Minibinder designs against a LuxR-related regulator from Bifidobacterium dentium

The target, a LuxR C-terminal-related transcriptional regulator from Bifidobacterium dentium, possibly one domain of it: SIGLLCITAYSTERYENDVISAGAQGLLAKESLTQQLLPALDQVSQGKPIDNRFLDSVTAHRLLSRESASIPALSNQERDILNQYKRGQTTMGIAEDLGISHNTVFTHVHRILRKLKVNNRNEALTLCDKYDLL

The starting minibinder, 71 residues: SEEEEEELIEIIISQLKEWARERGYRFVREEPDPDEPSVIVVVLVKDGNRIEFWFDTEYIDFPFIFVRVSQ

Folding the sequences together gives this model.
């Protein structure tokens, strides 16, 4: 299974909804890492959320799978993001090119990895080439 | 700043290694993602269980950690 723990230097309230809709098990403030990272890793490595604002990894995966259907159909935006990475773009460059925040790009990357059941972007691109999904 | 970036990276890596030691995981490797060199993958192994932590060091204001557990 894949868990997701996000960290931000900004207000956690600002990004909470994006992080939840990405299926994350938690969101930590950067300044809280020395106190909170290890307990959070304990929870997330077991598939548990850091608190009740977030879903456990099984429930989050189930909800994302319902949204994506049984055969992963990449959205046009997800395809654009993968093609930009194939061109060698960075996450920040993709955000600027698409006119979206970098948090939104990270959310899409996470959804792509979960949809394709792969470990990294290189595996995602290989799979997409194999099945002609781009 | 670059000083704050290095400190955050060092904190995350140090805590991941300590987390591993406290739980009996062997720290196997730390390597960049080939597609995104700023993404570090830390691999921990214990008795057939494998945990991977993935974090992006380029976007220090928005680092995130993926946690993959497999057997």
């Amino acid at each position: 299974s894949i868990g997701l723990l996000c960290i931000t230097a900004y207000s956690t309230e600002r990004y909470e909804n994006d992080v939840i809709s990405a299926g994350a098990q938690g969101l930590l403030a950067k300044e809280s890492l020395t106190q909170q990272l290890l307990p959070a890793l304990d929870q997330v490595s077991q598939g548990k959320p850091i608190d009740n604002r977030f879903l456990d990894s099984v429930t989050a995966h189930r909800l994302l799978s319902r949204e994506s259907a049984s055969i992963p159909a990449l959205s046009n935006q997800e395809r654009d993001i993968l093609n930009q990475y194939k061109r060698g773009q960075t996450t920040m460059g993709i955000a600027e090119d698409l006119g979206i925040s970098h948090n939104t790009v990270f959310t899409h990357v996470h959804r792509i990895l979960r949809k394709l059941k792969v470990n990294n972007r290189n595996e995602a691109l290989t799979l997409c080439d194999k099945y002609d999904l781009l | 700043s670059e000083e704050e970036e290095e400190e955050l990276i060092e904190i995350i890596i140090s805590q991941l290694k300590e987390w591993a030691r406290e739980r009996g995981y062997r720290f196997v490797r730390e390597e960049p993602d080939p597609d995104e060199p700023s993404v570090i993958v830390v691999v921990l192994v214990k008795d057939g269980n494998r945990i991977e932590f993935w974090f992006d060091t380029e976007y220090i204001d928005f680092p995130f950690i993926f946690v993959r557990v497999s057997q």

The site combines the target's N-terminal strand, roughly I2 to T8, with a helical face running from K30 to S45. The binder's first helix lies against target L37, L38 and L41, with binder W19 and R23 reaching target D42. Binder residues 61 to 69 run along the target strand and form backbone hydrogen bonds with it. None of these binders has been made or assayed; all structures and binding effects are predictions. Substitutions are always in the binder, and each design is compared with the parent sequence, the best one up to that point.

Design 1. Q15M+F64N changes a helix residue that touches target L37 and L38 and a loop residue that rests on target L4, C6 and F106. The predicted strength of binding grows, and this becomes the parent sequence. The binder repositions, with M15 against target T34 and L38. Binder N64 hydrogen-bonds to target K30, and binder E5 gains a salt bridge to the same lysine. Methionine plausibly suits the leucine surface and asparagine the charged edge, but their contributions cannot be separated.

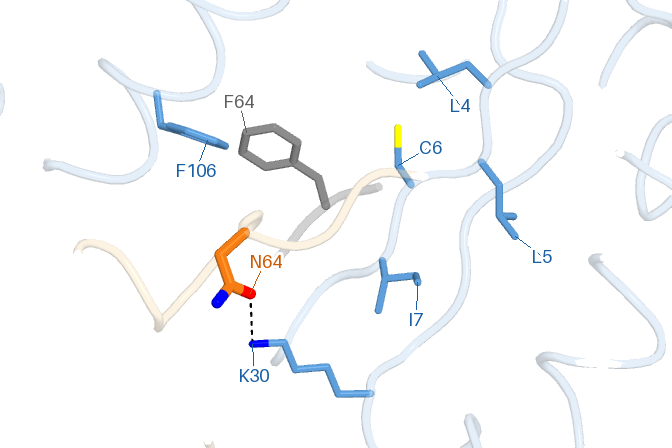
F64N near target L4, C6, K30 and F106, with the old side chain gray, the new one orange and target residues blue. Each close-up shows one of several predicted models, with close polar atoms joined by dashes; the description keeps to bonds found in a majority of the models.

Design 2. N64V+S70N replaces the asparagine bonded to target K30 and a serine that grazes target S1 and I2. With both in place, the target is modelled as less well engaged, and the parent sequence stays. V64 settles on target L4, C6 and F106, much as phenylalanine did, while N70 finds no lasting partner. Both polar links to target K30 disappear, a likely cost, though either substitution could be responsible.

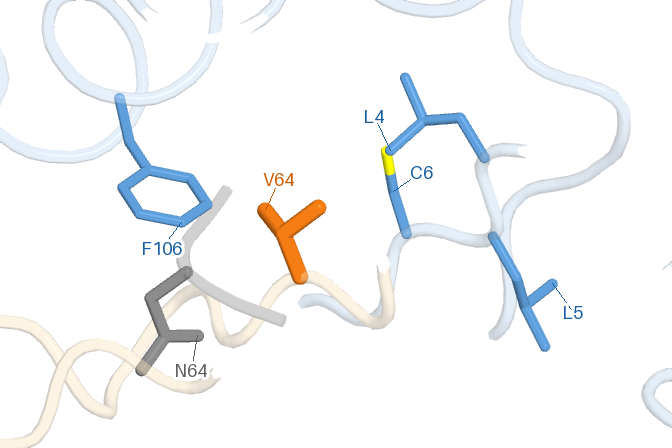
N64V with target L4, L5, C6 and F106, the old binder overlaid on the new pose.

Design 3. V69I enlarges a strand residue that has a backbone bond to target G3 and nestles against target G3, V44 and S45. The variant is expected to bind about as well as the parent sequence, which is retained. Isoleucine makes the same contacts, so the extra carbon seems to fit without adding anything useful.

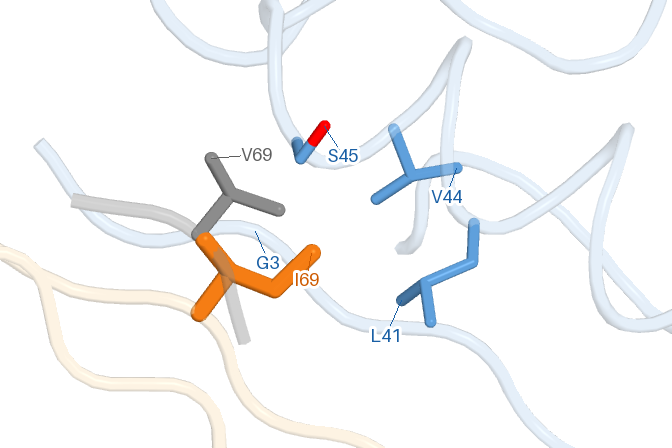
V69I among target G3, L41, V44 and S45.

Design 4. I65R alters a loop residue that pairs with the backbone of target I7 and leans on target I7 and K30. The prediction places it far below the parent sequence, and it is dropped. R65 holds no stable contact, the backbone bond is lost and the binder moves. A long, positive side chain is probably hard to accommodate between the strand and a lysine.

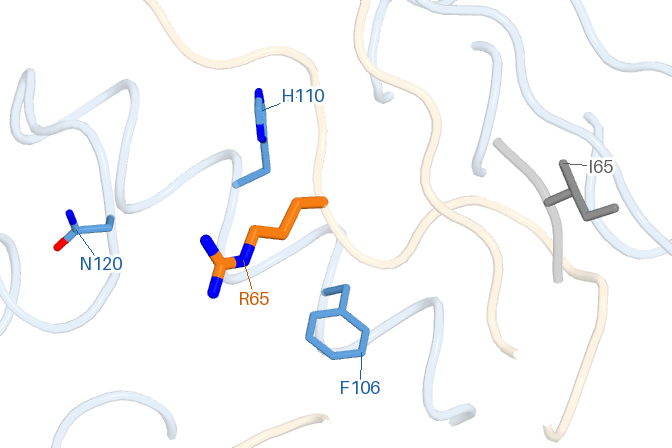
I65R with target F106, H110 and N120, the old binder overlaid on the new pose.

Design 5. P63A replaces a loop proline that touches target N103. The predicted strength of binding shrinks, so proline stays. A63 only brushes target I7 and N103, and in the altered pose binder N64 loses its bond to target K30. The rigid proline may hold the loop in a shape that presents its neighbor.

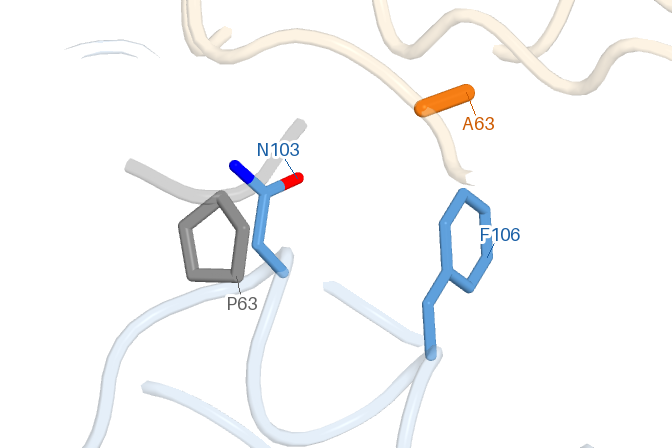
P63A beside target N103 and F106, the old binder overlaid on the new pose.

Design 6. F62L changes the loop residue lying against target Y10. With leucine in place, the target is predicted to be better engaged, and this becomes the parent sequence. L62 meets target Y15 instead, and as the binder resettles, its D33 gains a salt bridge to target R121. A smaller hydrophobic side chain may seat the loop more comfortably, though the wider movement could also matter.

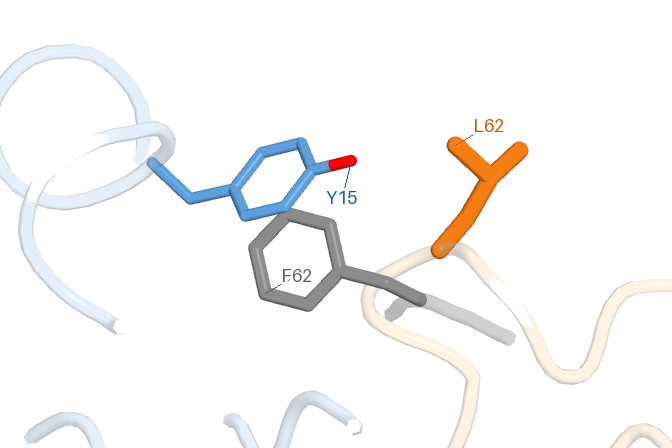
F62L beside target Y15, the old binder overlaid on the new pose.

Design 7. D61G removes a loop side chain that lies against target Y10 and hydrogen-bonds to it. The variant is expected to bind less avidly than the parent sequence and is set aside. G61 keeps no regular contact, and the binder shifts. In this background, the lost bond and the added flexibility probably loosen the loop.

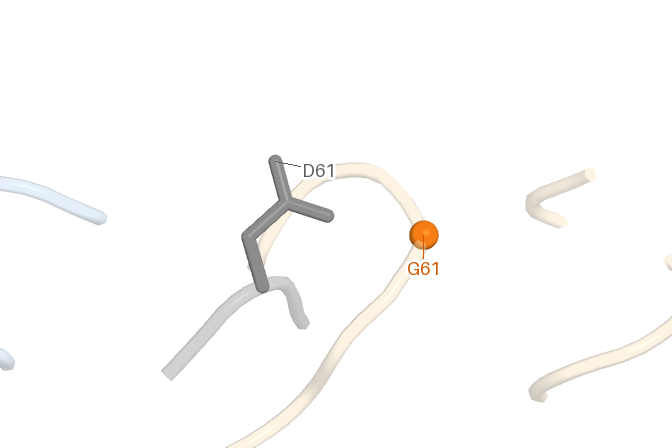
D61G, the old binder overlaid on the new pose, with no target residue near enough to draw.

Design 8. R68K changes a strand residue that hydrogen-bonds to target N122 and T126, touches target L125 and forms a salt bridge with target D129. The prediction puts it below the parent sequence, so arginine remains. The binder moves, leaving K68 against target I2 alone. Lysine keeps the charge but presumably cannot match the several hydrogen bonds that arginine offers at once.

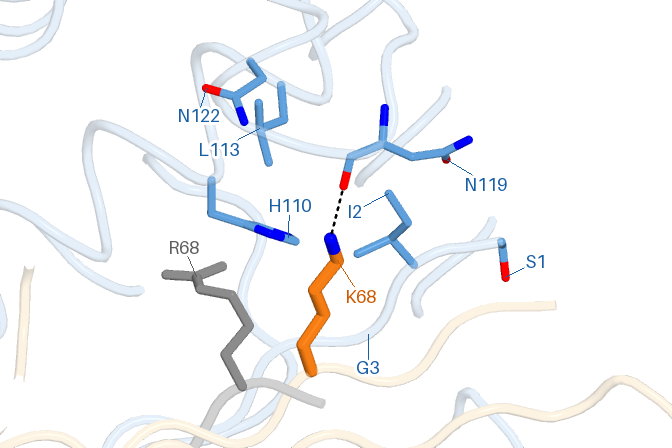
R68K with target S1, I2, G3, H110, L113, N119 and N122.

Design 9. W54N+I65S+S70F alters three positions. Binder W54 rests on target R121 and N122, I65 has its backbone bond to target I7 and side-chain contacts with I7 and K30, and S70 skims target S1, I2 and K86. The predicted strength of binding grows, and the triple variant becomes the parent sequence. N54 leaves the interface, S65 keeps just the backbone bond, and F70 covers target S1. Binder I60 now reaches target K30, and binder D61 bonds to target T8. Serine may let the loop draw closer, although this design alone cannot assign the credit.

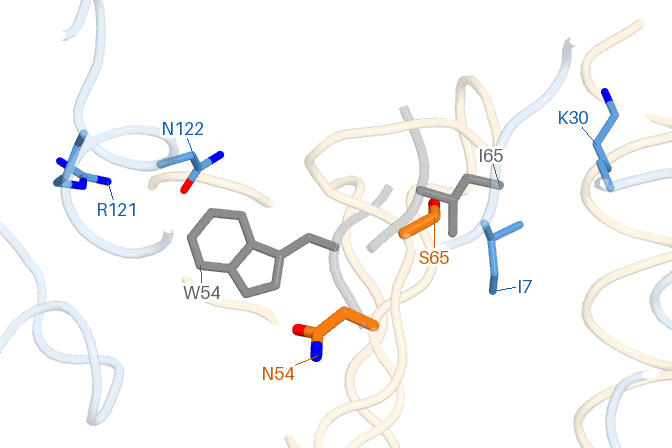
I65S and W54N with target I7, K30, R121 and N122.

Design 10. N54D+Y59T changes two residues that now have no consistent contact with the target. With both in place, modelled engagement matches that of the parent sequence, which is kept. D54 gains a hydrogen bond to target N122 and T59 stays free, while binder R68 and V69 lose bonds to target S1 and I2. These peripheral gains and losses may cancel.

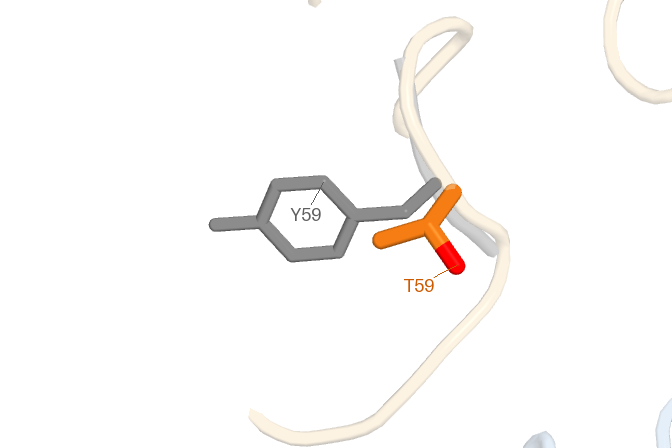
Y59T, the old binder overlaid on the new pose, with no target residue near enough to draw.

Design 11. I11R+S65I+F66Y changes a helix residue that grazes target T34, the serine paired with target I7, and a strand residue resting on target L4. The variant is expected to bind far less avidly than the parent sequence and is not carried forward. R11 remains marginal, I65 keeps the backbone bond while pressing on target I7 and K30, and Y66 moves to target C6 and N122. Binder I60 and D61 lose their hold on target K30 and T8, respectively. Crowding at position 65 is a plausible cause, but the three substitutions are confounded.

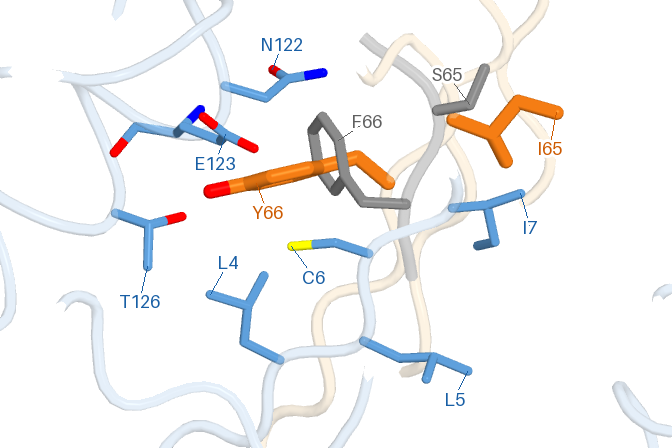
F66Y and S65I with target L4 to I7, N122, E123 and T126.

Design 12. E36M+D61G replaces a loop glutamate with no regular partner and the aspartate that now bonds to target T8 and the A9 backbone and touches target Y10. The prediction places the pair level with the parent sequence, which stands. G61 makes only glancing contact, but M36 reaches target N120 and binder D33 regains its salt bridge to target R121. These additions may offset the missing aspartate, or it may matter less here than in design 7.

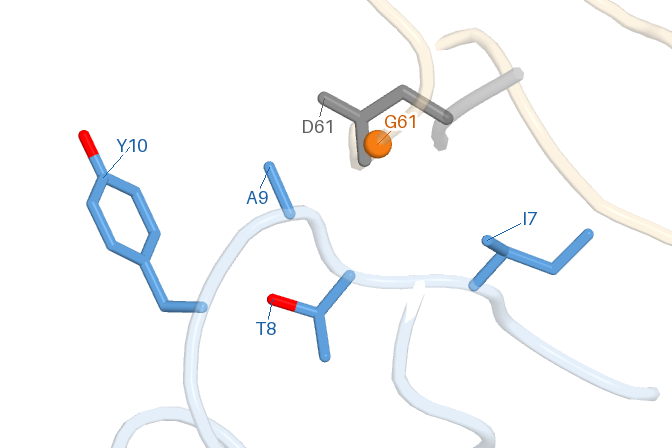
D61G alongside target I7, T8, A9 and Y10.

Design 13. I12V shortens a helix residue that contacts target L33, T34 and L37. The predicted strength of binding falls, and isoleucine is kept. V12 reaches only target L33, suggesting that the full length of isoleucine is needed to cover this largely hydrophobic patch.

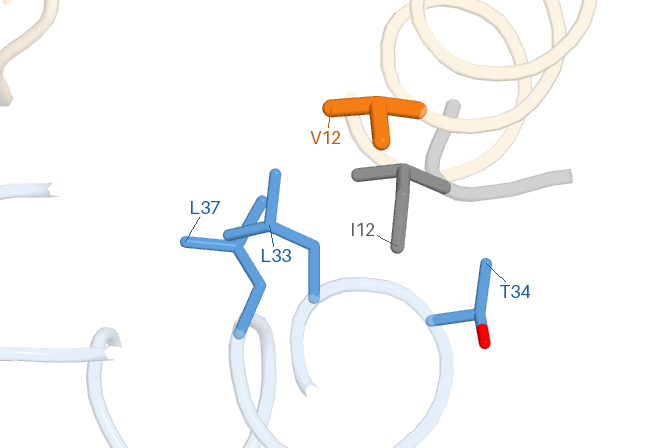
I12V facing target L33, T34 and L37.

Design 14. L8I+I11R changes two helix residues, the first lying against target K30 and the second just within reach of target T34. With these in place, the target is predicted to be less well engaged, and the parent sequence stays. I8 still meets target K30 and R11 contacts target T34 more fully, so the local contacts do not explain the decline. Farther away, binder R68 and V69 lose bonds to the start of the target strand.

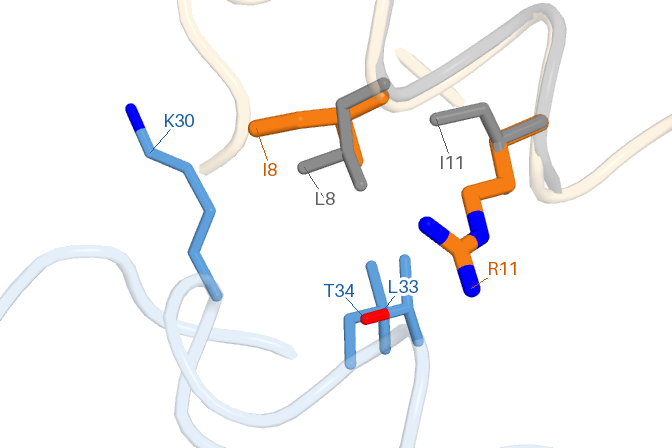
L8I and I11R with target K30, L33 and T34, the old binder overlaid on the new pose.

Design 15. S65I on its own returns isoleucine to the position whose serine pairs with the backbone of target I7. The variant is expected to bind far less avidly than the parent sequence, so serine stays. I65 touches target I7 but loses the backbone bond, and as the binder moves, its D61 loses bonds to target T8 and A9. This isolates serine's value in the present background. Together with designs 4 and 11, it suggests that bulk here keeps the loop from seating.

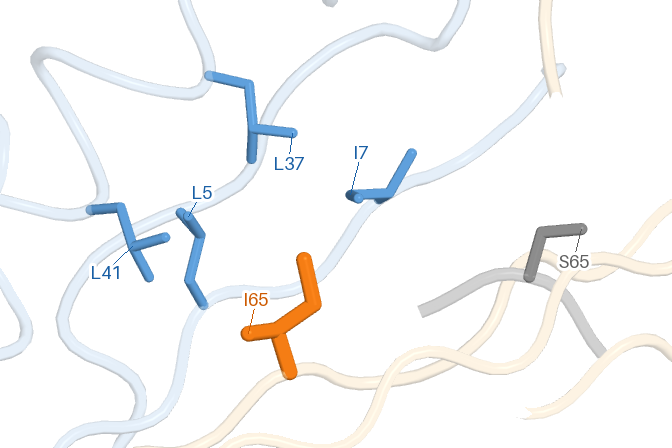
S65I with target L5, I7, L37 and L41, the old binder overlaid on the new pose.

Design 16. I11K+R23H changes the helix residue at the fringe of target T34 and the arginine that forms a salt bridge with target D42. The prediction puts it level with the parent sequence, which is unchanged. K11 lies against target T34, while H23 scarcely reaches target D42. Either the salt bridge contributes little or the lysine compensates for it.

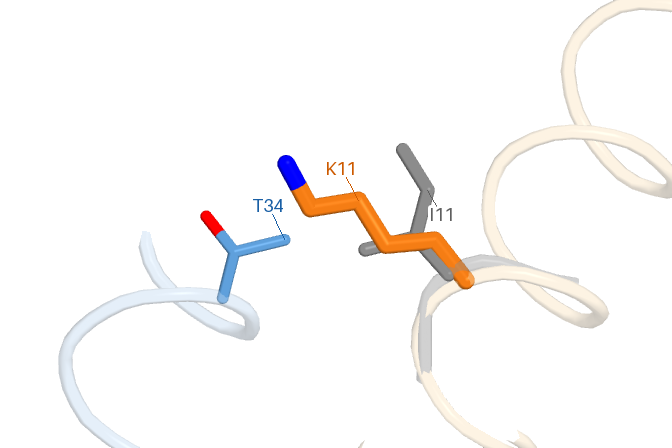
I11K beside target T34.

The best overall is design 9, carrying Q15M+W54N+F62L+F64N+I65S+S70F. It is predicted to bind far better than the starting minibinder, with a confidently modelled interface.

Final sequence: SEEEEEELIEIIISMLKEWARERGYRFVREEPDPDEPSVIVVVLVKDGNRIEFNFDTEYIDLPNSFVRVFQ

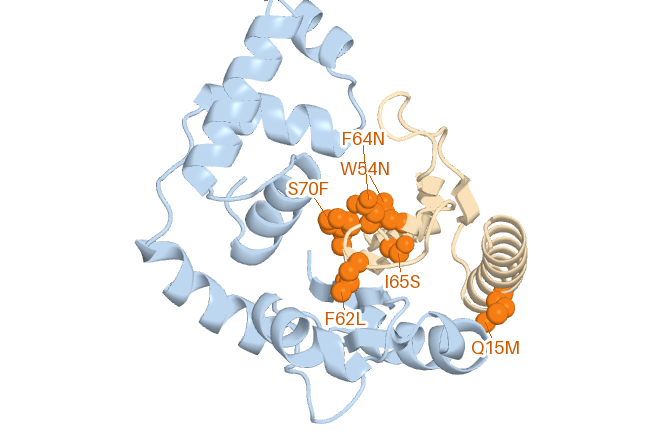
The final complex, with the target pale blue, the binder pale orange and side chains that differ from the start as orange spheres.

For this target, the predictions favor a binder that pairs with the N-terminal strand while covering the adjacent helical face. Binder L62, S65, V67 and V69 supply backbone bonds from target I7 back to I2. The clearest preference is for a small side chain at 65, where serine does well and isoleucine and arginine do poorly. The loop also favors leucine over phenylalanine at 62 and proline over alanine at 63. Aspartate at 61 is worth keeping, although its value depends on context, and asparagine at 64 has support only from paired substitutions. Arginine is preferred to lysine at 68, and either valine or isoleucine serves at 69.

On the helical face, binder I12, M15, W19, I51 and F53 provide hydrophobic cover for target L33, T34, L37, L38 and L41. Binder E5, L8 and I60 surround target K30, and binder W19 and R23 meet target D42. Positions 23, 36, 54 and 59 appear more tolerant, though each was varied only in combination. The predictions argue against shortening binder I12, adding bulk at 65, or giving up strand pairing for a side-chain contact.